A nanobody against a Planctomycetota VOC family protein

The nanobody covered a patch of this VOC family protein where hydrophobic strand residues lay between a methionine- and proline-containing loop, a histidine-bearing loop and the polar C-terminal tail.

Target sequence: MEMPSPLCHFELMTDDPERAQAFYGAVFGWSFDNESMPGYALINAGAEPSGGMMRRPPEAPSAAFHTYFQVDNVSVALHKAASHGGRVVLPATEIPHVGTMAMVADPDGVVIGILKPQSD

Starting nanobody: QVQLVESGGALVQPGGSLRLSCAASGFTGIRILMRWYRQAPGKEREWVAGMMLLSGYTSYEDSVKGRFTISRDDARNTVYLQMNSLKPEDTAVYYCNVYGDGDYWGQGTQVTVSS

Predicted structure:
């Protein structure tokens, strides 16, 4: 039986990181590390998965949470996505030390990350 | 079991160069950020350099910018810190850190810059 593919990482792309930190700190009790990587705040949400926050890049059409899901095999997941109305946005790419990553849009155009972590 | 092992720390004269290595093993989850920290005697551990592993984007603490370079070996599970134009104030134990499905630290390697 195939196991579900869990969320393994999330990123908030926001037009105002300071304002976002105030909001999520007050509403959800999140804390942030802004010192360890300028331009990328590490999110402590009290449990895994971990997350990050950055200013929305110009090519992103709107502020949003971006999500990454761990799969056993990226090529298989891409095939399944395409046969169920999805669209490949970024093909399977090997990223040193991270693993294999791809991006797919669901049938409504929601873009998600697909990741098989590099195992040692 | 995840392990991070630093090496390359040495005694070197001011103006010299060193390359530190951080060899990783035992990872099965996501790795997001690789960082170098240092701790001088009697001081708090401080961030030195970092790399976003997904993008390759790097960033540096102001006092080392232009002198230190973080890089990764695509084929080996190893990250480096190239340290040029070393100064006595760079003397510290240097720690490798990986953040992702957890927050992992090495044991450190001693760098001493003295005439």
């Amino acid at each position: 039986m195939e196991m579900p593919s869990p969320l393994c990482h999330f990123e908030l792309m926001t037009d105002d990181p300071e304002r976002a930190q105030a909001f999520y700190g007050a509403v959800f009790g999140w804390s942030f590390d802004n010192e360890s990587m300028p331009g990328y705040a590490l999110i402590n949400a009290g449990a895994e998965p971990s997350g990050g926050m950055m200013r929305r890049p110009p090519e992103a059409p709107s502020a949003a949470f971006h999500t990454y899901f761990q799969v056993d095999n990226v090529s298989v997941a891409l095939h399944k996505a395409a046969s169920h109305g999805g669209r490949v946005v970024l093909p399977a790419t090997e990223i040193p030390h991270v693993g294999t990553m791809a991006m797919v849009a669901d049938p409504d155009g929601v873009v998600i990350g697909i990741l098989k972590p590099q195992s040692d | 079991q995840v392990q991070l092992v630093e090496s390359g720390g040495a005694l070197v004269q001011p103006g010299g160069s060193l390359r530190l290595s951080c060899a990783a093993s035992g990872f099965t989850g996501i790795r997001i950020l690789m960082r170098w920290y240092r701790q001088a005697p009697g001081k708090e551990r401080e961030w030195v350099a970092g790399m976003m592993l997904l993008s390759g984007y790097t960033s540096y603490e102001d006092s080392v910018k232009g002198r230190f370079t973080i890089s990764r070996d695509d084929a080996r599970n190893t990250v480096y810190l190239q340290m040029n134009s070393l100064k006595p104030e760079d003397t510290a134990v240097y720690y490798c850190n990986v953040y992702g499905d957890g927050d992992y630290w090495g044991q450190g390697t001693q760098v001493t810059v003295s005439s």

Numbering runs sequentially along each chain, without an antibody scheme. Every structure and every change in binding was predicted by computation, and none was checked by measurement. Replacements were always in the binder, and each step was built on and compared with the best design so far.

1. Y57F/S59L changed CDR2, where Tyr57 lay against target Met37 and Ser59 against target Met37 and Pro38. The design ranked better and was kept. Phe57 met target Met54 and Pro57, while Leu59 covered Met37 and Gly39. Added hydrophobic contact probably helped, though neither replacement was isolated.

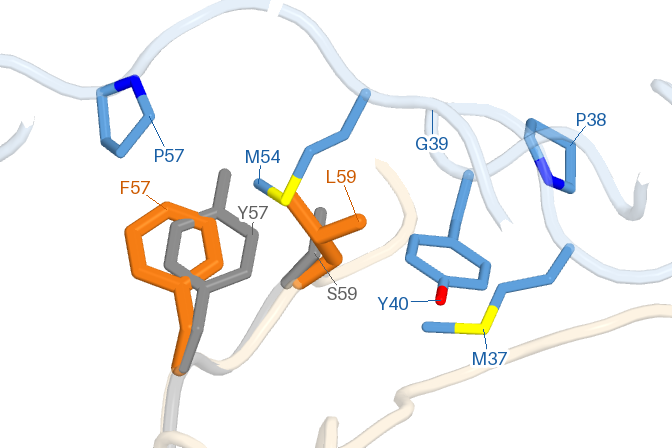
Y57F/S59L near target Met37, Gly39, Met54 and Pro57, with old side chains gray, new ones orange and target residues blue. Here and below, any dashes link polar atoms that lie close in one sampled model; some don't hold up in repeat predictions, and the text doesn't count them.

2. S55N/F57Y replaced Ser55, which had no steady partner, and Phe57, which rested on target Met54 and Pro57. The modelled interaction got stronger, and both were carried forward. Asn55 hydrogen-bonded to target Glu11, and Tyr57 kept the ring contacts while bonding to target Glu59. Neutral donors plausibly suited these carboxylates.

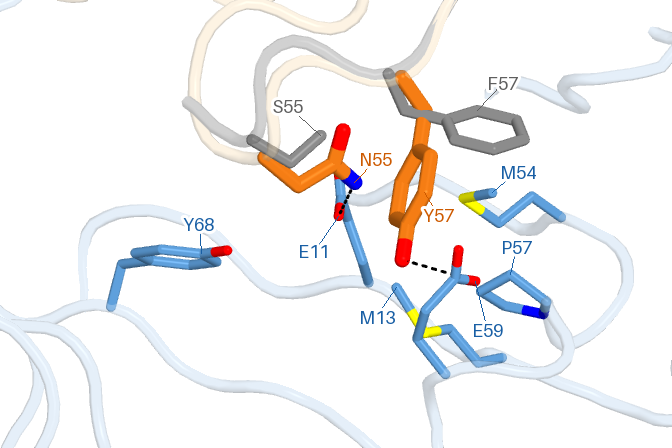
S55N/F57Y with target Glu11, Met54, Pro57 and Glu59.

3. L59K/Y99R exchanged Leu59, on target Met37 and Gly39, and CDR3's Tyr99, on target Leu42. The pair scored far below the best design so far. Lys59 lay along target Met37 and Pro38, and Arg99 stayed by Leu42. Neither charge found a salt bridge, which may have made these nonpolar surroundings costly.

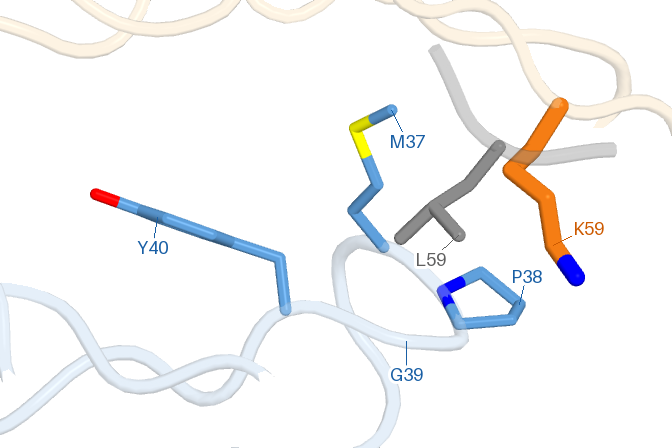
L59K beside target Met37 through Tyr40.

4. F27V/G50F altered CDR1's Phe27, whose backbone bonded to target Asp120, and CDR2's Gly50, which grazed target Met37. This ranked far worse. The complex could not be modelled reliably, so any explanation is tentative, but a ring may not have fitted in the glycine's place.

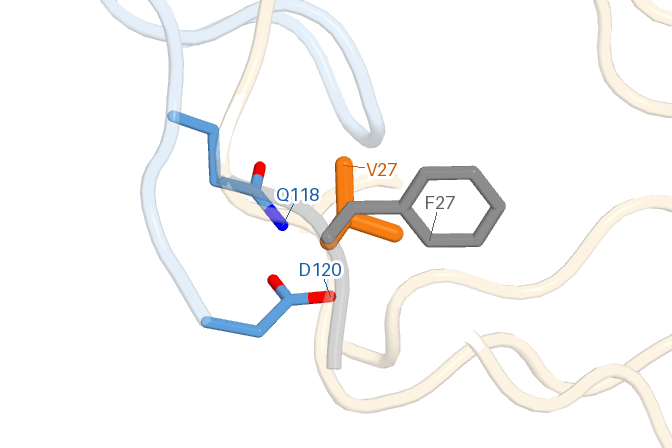
F27V laid onto the earlier pose, near target Gln118 and Asp120.

5. F27L/L53F replaced the same Phe27 along with CDR2's Leu53, which touched target His97. The change was predicted to weaken binding. Leu27 lost the bonds to target Asp120, Phe53 moved to target Val98, and binder Leu54 lost its own contact there. The ring may have displaced its neighbour.

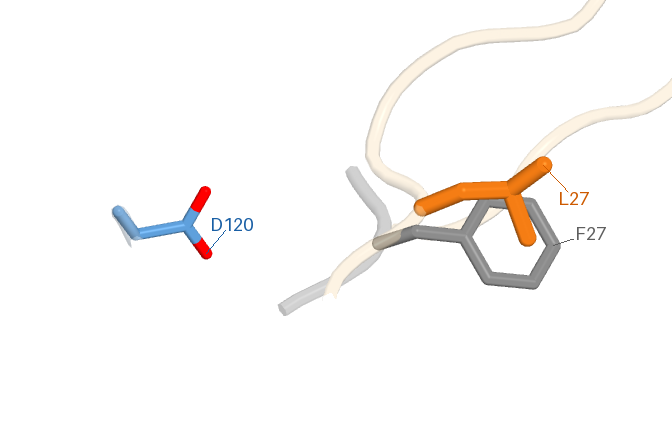
F27L near target Asp120.

6. L53R/Y57F took Leu53 from target His97 and removed the Tyr57 hydroxyl that bonded to target Glu59. The modelled interaction got much weaker. Arg53 sat against target Val98, again at binder Leu54's expense, and Phe57 touched Glu59 without bonding. An unpaired charge beside valine and the missing bond could both have contributed.

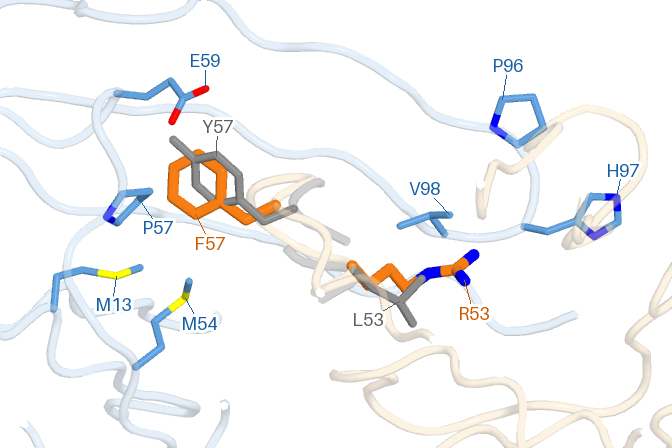
L53R/Y57F with target Met13, Pro57, Glu59, His97 and Val98.

7. R31Y/L53Y changed Leu53 and CDR1's Arg31, which formed a salt bridge with target Asp120 and bonded to the backbone of target His97 and Gln118. A large drop in affinity was expected. Tyr53 spread over target Ile95, His97 and Val98, even bonding to His97, but Tyr31 made only glancing contact. The gains apparently did not repay the lost arginine network.

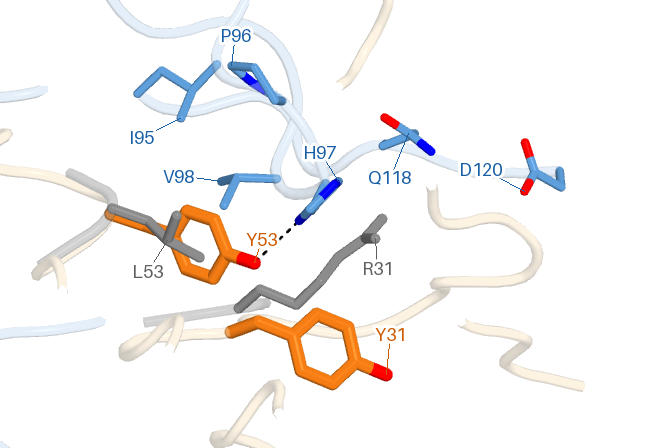
R31Y/L53Y among target Ile95, His97, Val98, Gln118 and Asp120.

8. G29A/R31N replaced that arginine and Gly29, which brushed target Pro117 and Gln118. The design ranked about level and was not kept. Asn31 bonded to target Ser50, and CDR1 traded backbone bonds with target Asp120 for bonds with His97, including through Ala29. This alternative attachment may have compensated for the arginine.

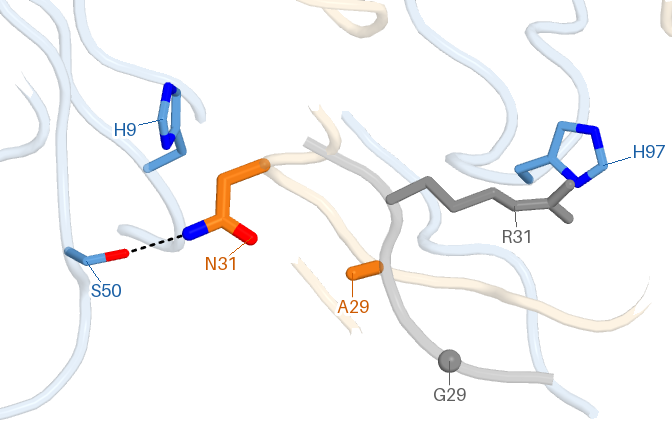
G29A/R31N with target His9, Ser50 and His97.

9. T28N/R31W paired Arg31, still bridged to target Asp120, with Thr28, in light contact with target Gln118 and Ser119. It scored below the best design so far. Asn28 had no steady partner, and Trp31 simply leaned on target His97. Ring contact seemed a poor substitute for polar bonds at position 31.

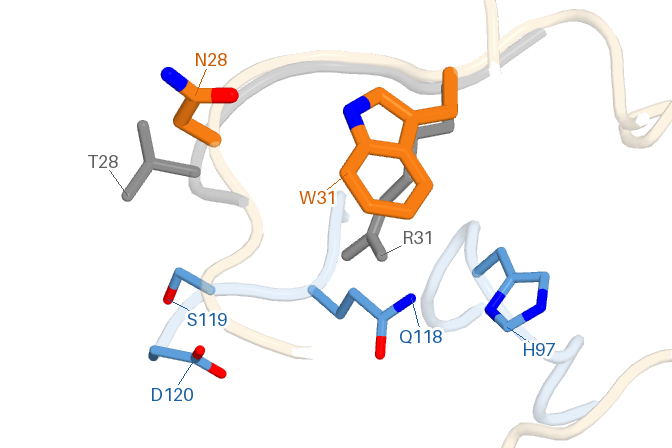
T28N/R31W near target His97 and Gln118 through Asp120.

10. T28R/L59S changed the lightly engaged Thr28 and Leu59, which covered target Met37 and Gly39. Binding was predicted to weaken sharply. Arg28 only skimmed the target's tail, while Ser59 retained Met37 but lost Gly39. Reduced coverage of that loop was a possible cause.

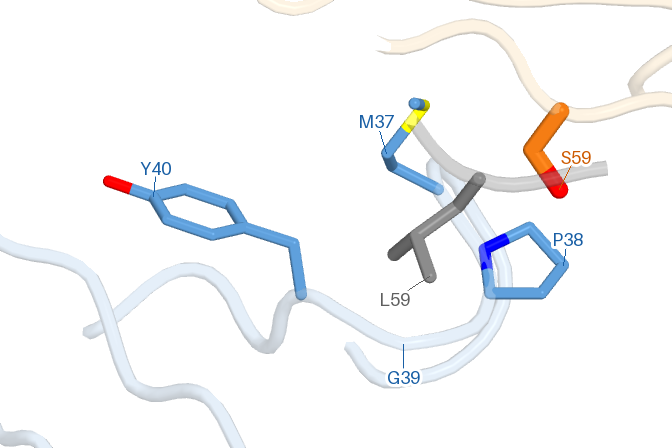
L59S beside target Met37 through Tyr40.

11. T28R/G29S replaced Thr28 and Gly29, both loosely against the target's tail. The ranking was essentially unchanged, and the pair was dropped. The pose shifted: Arg28 formed a salt bridge with target Asp120, and Ser29 made a backbone bond to target His97. These gains perhaps just offset the backbone bonds lost at Asp120.

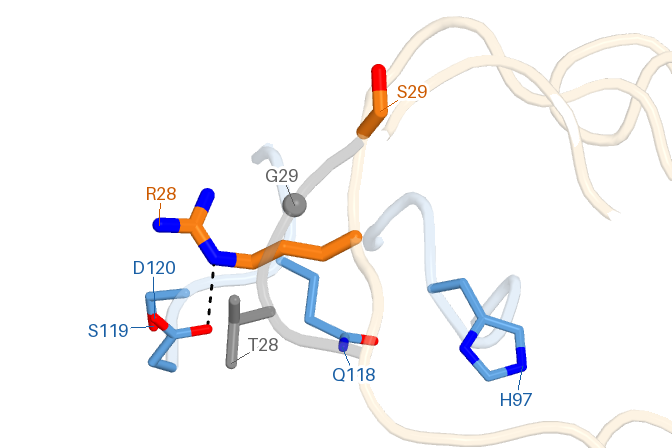
T28R/G29S with target His97, Ser119 and Asp120.

12. F27Y/L59S altered Phe27, backbone-bonded to target Asp120, and Leu59, on target Met37 and Gly39. The design ranked far worse. Tyr27 kept only part of the Asp120 bonding, and Ser59 touched target Met37 and Pro38. Together with step 10, this suggested that leucine mattered in this background, although it was never replaced alone.

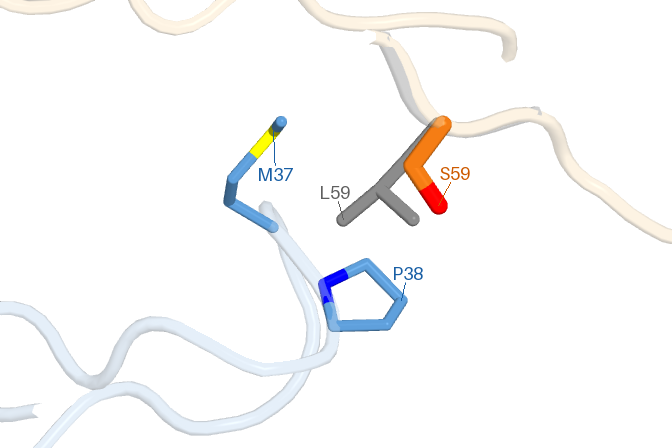
L59S with target Met37 and Pro38.

13. I32V/Y99K shortened CDR1's Ile32, which touched target His9, and replaced Tyr99 on target Leu42. This was expected to enhance affinity, and it became the best design so far. Val32 had no steady contact, and Lys99 lay by target Ser36. The pose shifted, with binder Phe27 leaving target Asp120 for His97 and binder Thr28 engaging the tail. The benefit probably came from this reseating, since the new side chains touched little.

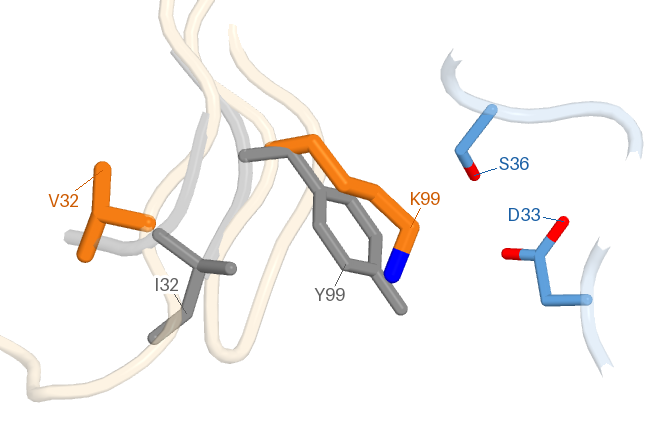
I32V/Y99K with target Asp33 and Ser36.

14. G29N/G50Y replaced Gly29, now backbone-bonded to target His97, and Gly50, which just reached target Met37. The modelled interaction became far weaker. Asn29 kept its bond and Tyr50 pressed on target Ser36, Met37 and Pro38, but binder Ile30 lost target His9. As in step 4, bulk at position 50 may have interfered with seating.

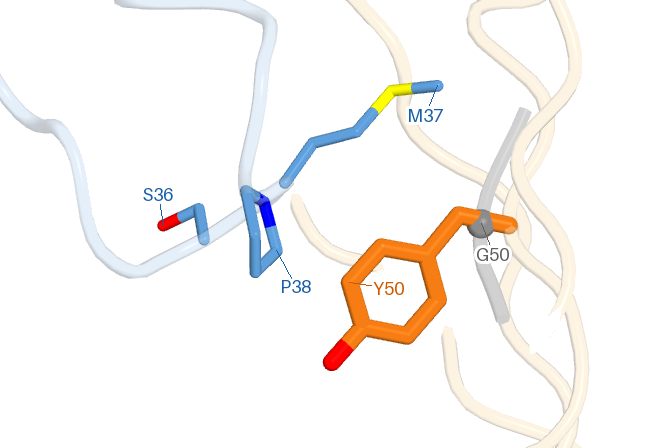
G50Y against target Ser36, Met37 and Pro38.

15. T28L/G29V changed that same Gly29 and Thr28, which touched target Gln118 and hydrogen-bonded to Asp120. The pair scored far below the best design so far. Leu28 touched more of the tail without bonding, and Val29 kept the bond to target His97. Leucine probably suited the polar tail poorly, and branched valine may have strained the loop.

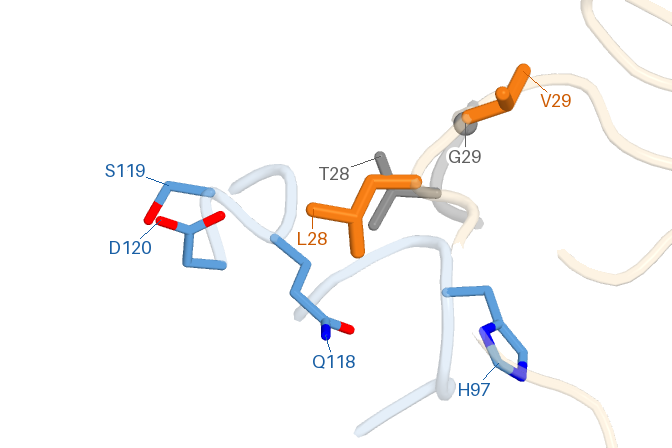
T28L/G29V with target His97 and Gln118 through Asp120.

16. L54V/Y57R replaced Leu54, nestled among target His9, Tyr68, Val98 and Leu115, and Tyr57, now on target Tyr40 and Met54. Affinity was expected to fall steeply. Val54 no longer reached Tyr68 or Val98, and Arg57 left Tyr40 while forming a salt bridge with target Glu11. The bridge apparently could not offset the lost hydrophobic fit.

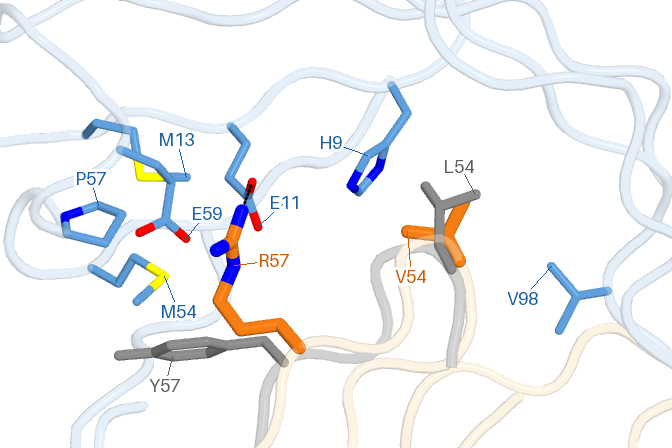
L54V/Y57R with target His9, Glu11, Met54 and Val98.

17. L33D/R35N changed CDR1's Leu33, against target Ser36, Met37 and Tyr40, and Arg35, bonded to the target Ser36 backbone. It ranked much worse. The pose moved, and both new residues contacted only target Met37. A carboxylate beside methionine was likely unfavorable, as was losing the backbone bond.

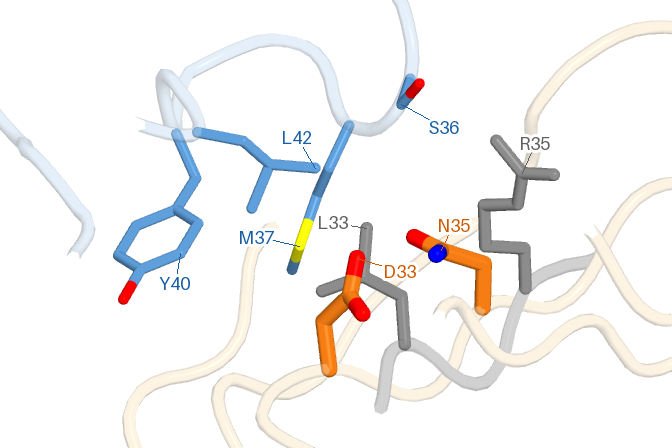
L33D/R35N near target Ser36, Met37, Tyr40 and Leu42.

18. N55S/L59S restored the starting serines in place of Asn55, bonded to target Glu11, and Leu59, on target Met37, Gly39 and Tyr40. The design scored about the same and was not adopted. Ser55 also bonded to Glu11, and Ser59 bonded to the target Pro38 backbone. That bond, absent in steps 10 and 12, may explain why serine was tolerated here.

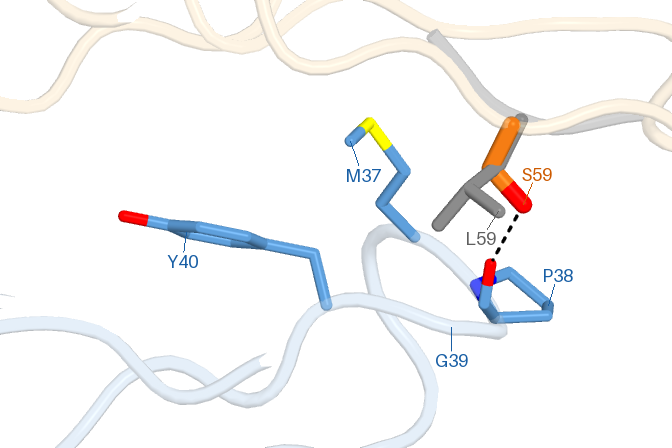
L59S alongside target Met37, Pro38, Gly39 and Tyr40.

19. M52H/L59I replaced CDR2's Met52, on target Tyr40, and Leu59, spanning target Met37, Gly39 and Tyr40. The change was predicted to weaken binding greatly. His52 bonded to target Glu11 and Tyr40, Ile59 touched Met37 and Pro38, and the pose shifted, returning binder Phe27 to target Asp120. Undoing the seating from step 13 may have outweighed the new bonds.

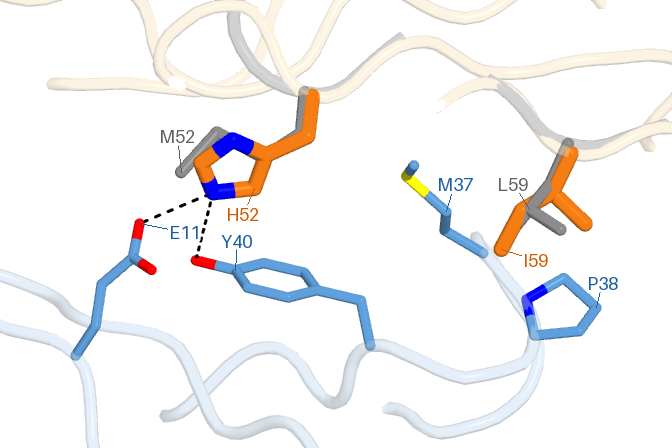
M52H/L59I with target Glu11, Met37, Pro38 and Tyr40.

The best design overall came from step 13 and carried I32V/S55N/S59L/Y99K. It ranked far better than the start, with a confidently predicted interface.

Final nanobody: QVQLVESGGALVQPGGSLRLSCAASGFTGIRVLMRWYRQAPGKEREWVAGMMLLNGYTLYEDSVKGRFTISRDDARNTVYLQMNSLKPEDTAVYYCNVKGDGDYWGQGTQVTVSS

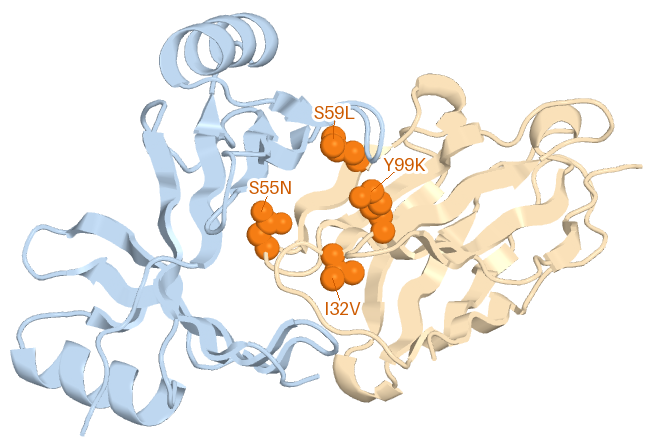
The final complex, target pale blue and binder pale orange, with side chains that differ from the start as orange spheres.

Because replacements came in pairs, single-position preferences remain inferences. The predictions favored hydrophobic binder residues at the core: Ile30 and Leu54 around target His9 and Leu115, Leu53 against target His97 and Val98, and Leu33, Met52 and Tyr57 around target Tyr40. Over target Met37, position 59 suited leucine, or serine when it could bond to the loop backbone.

The favored polar contacts were binder Asn55 or Ser55 to target Glu11, binder Thr28 to target Asp120, and binder Arg35 to target Ser36. Binder Arg31 ended up bridging to target Glu48, while the backbone of binder Phe27 and Gly29 held target His97, in the pose that arrived with Val32 and Lys99.

The predictions argued against aromatic rings at binder positions 31, 50 and 53, unpaired charges at 33, 53 and 59, shortening Leu54, replacing Phe27, and anything larger than alanine or serine at 29. New contacts often failed to help when established ones were lost.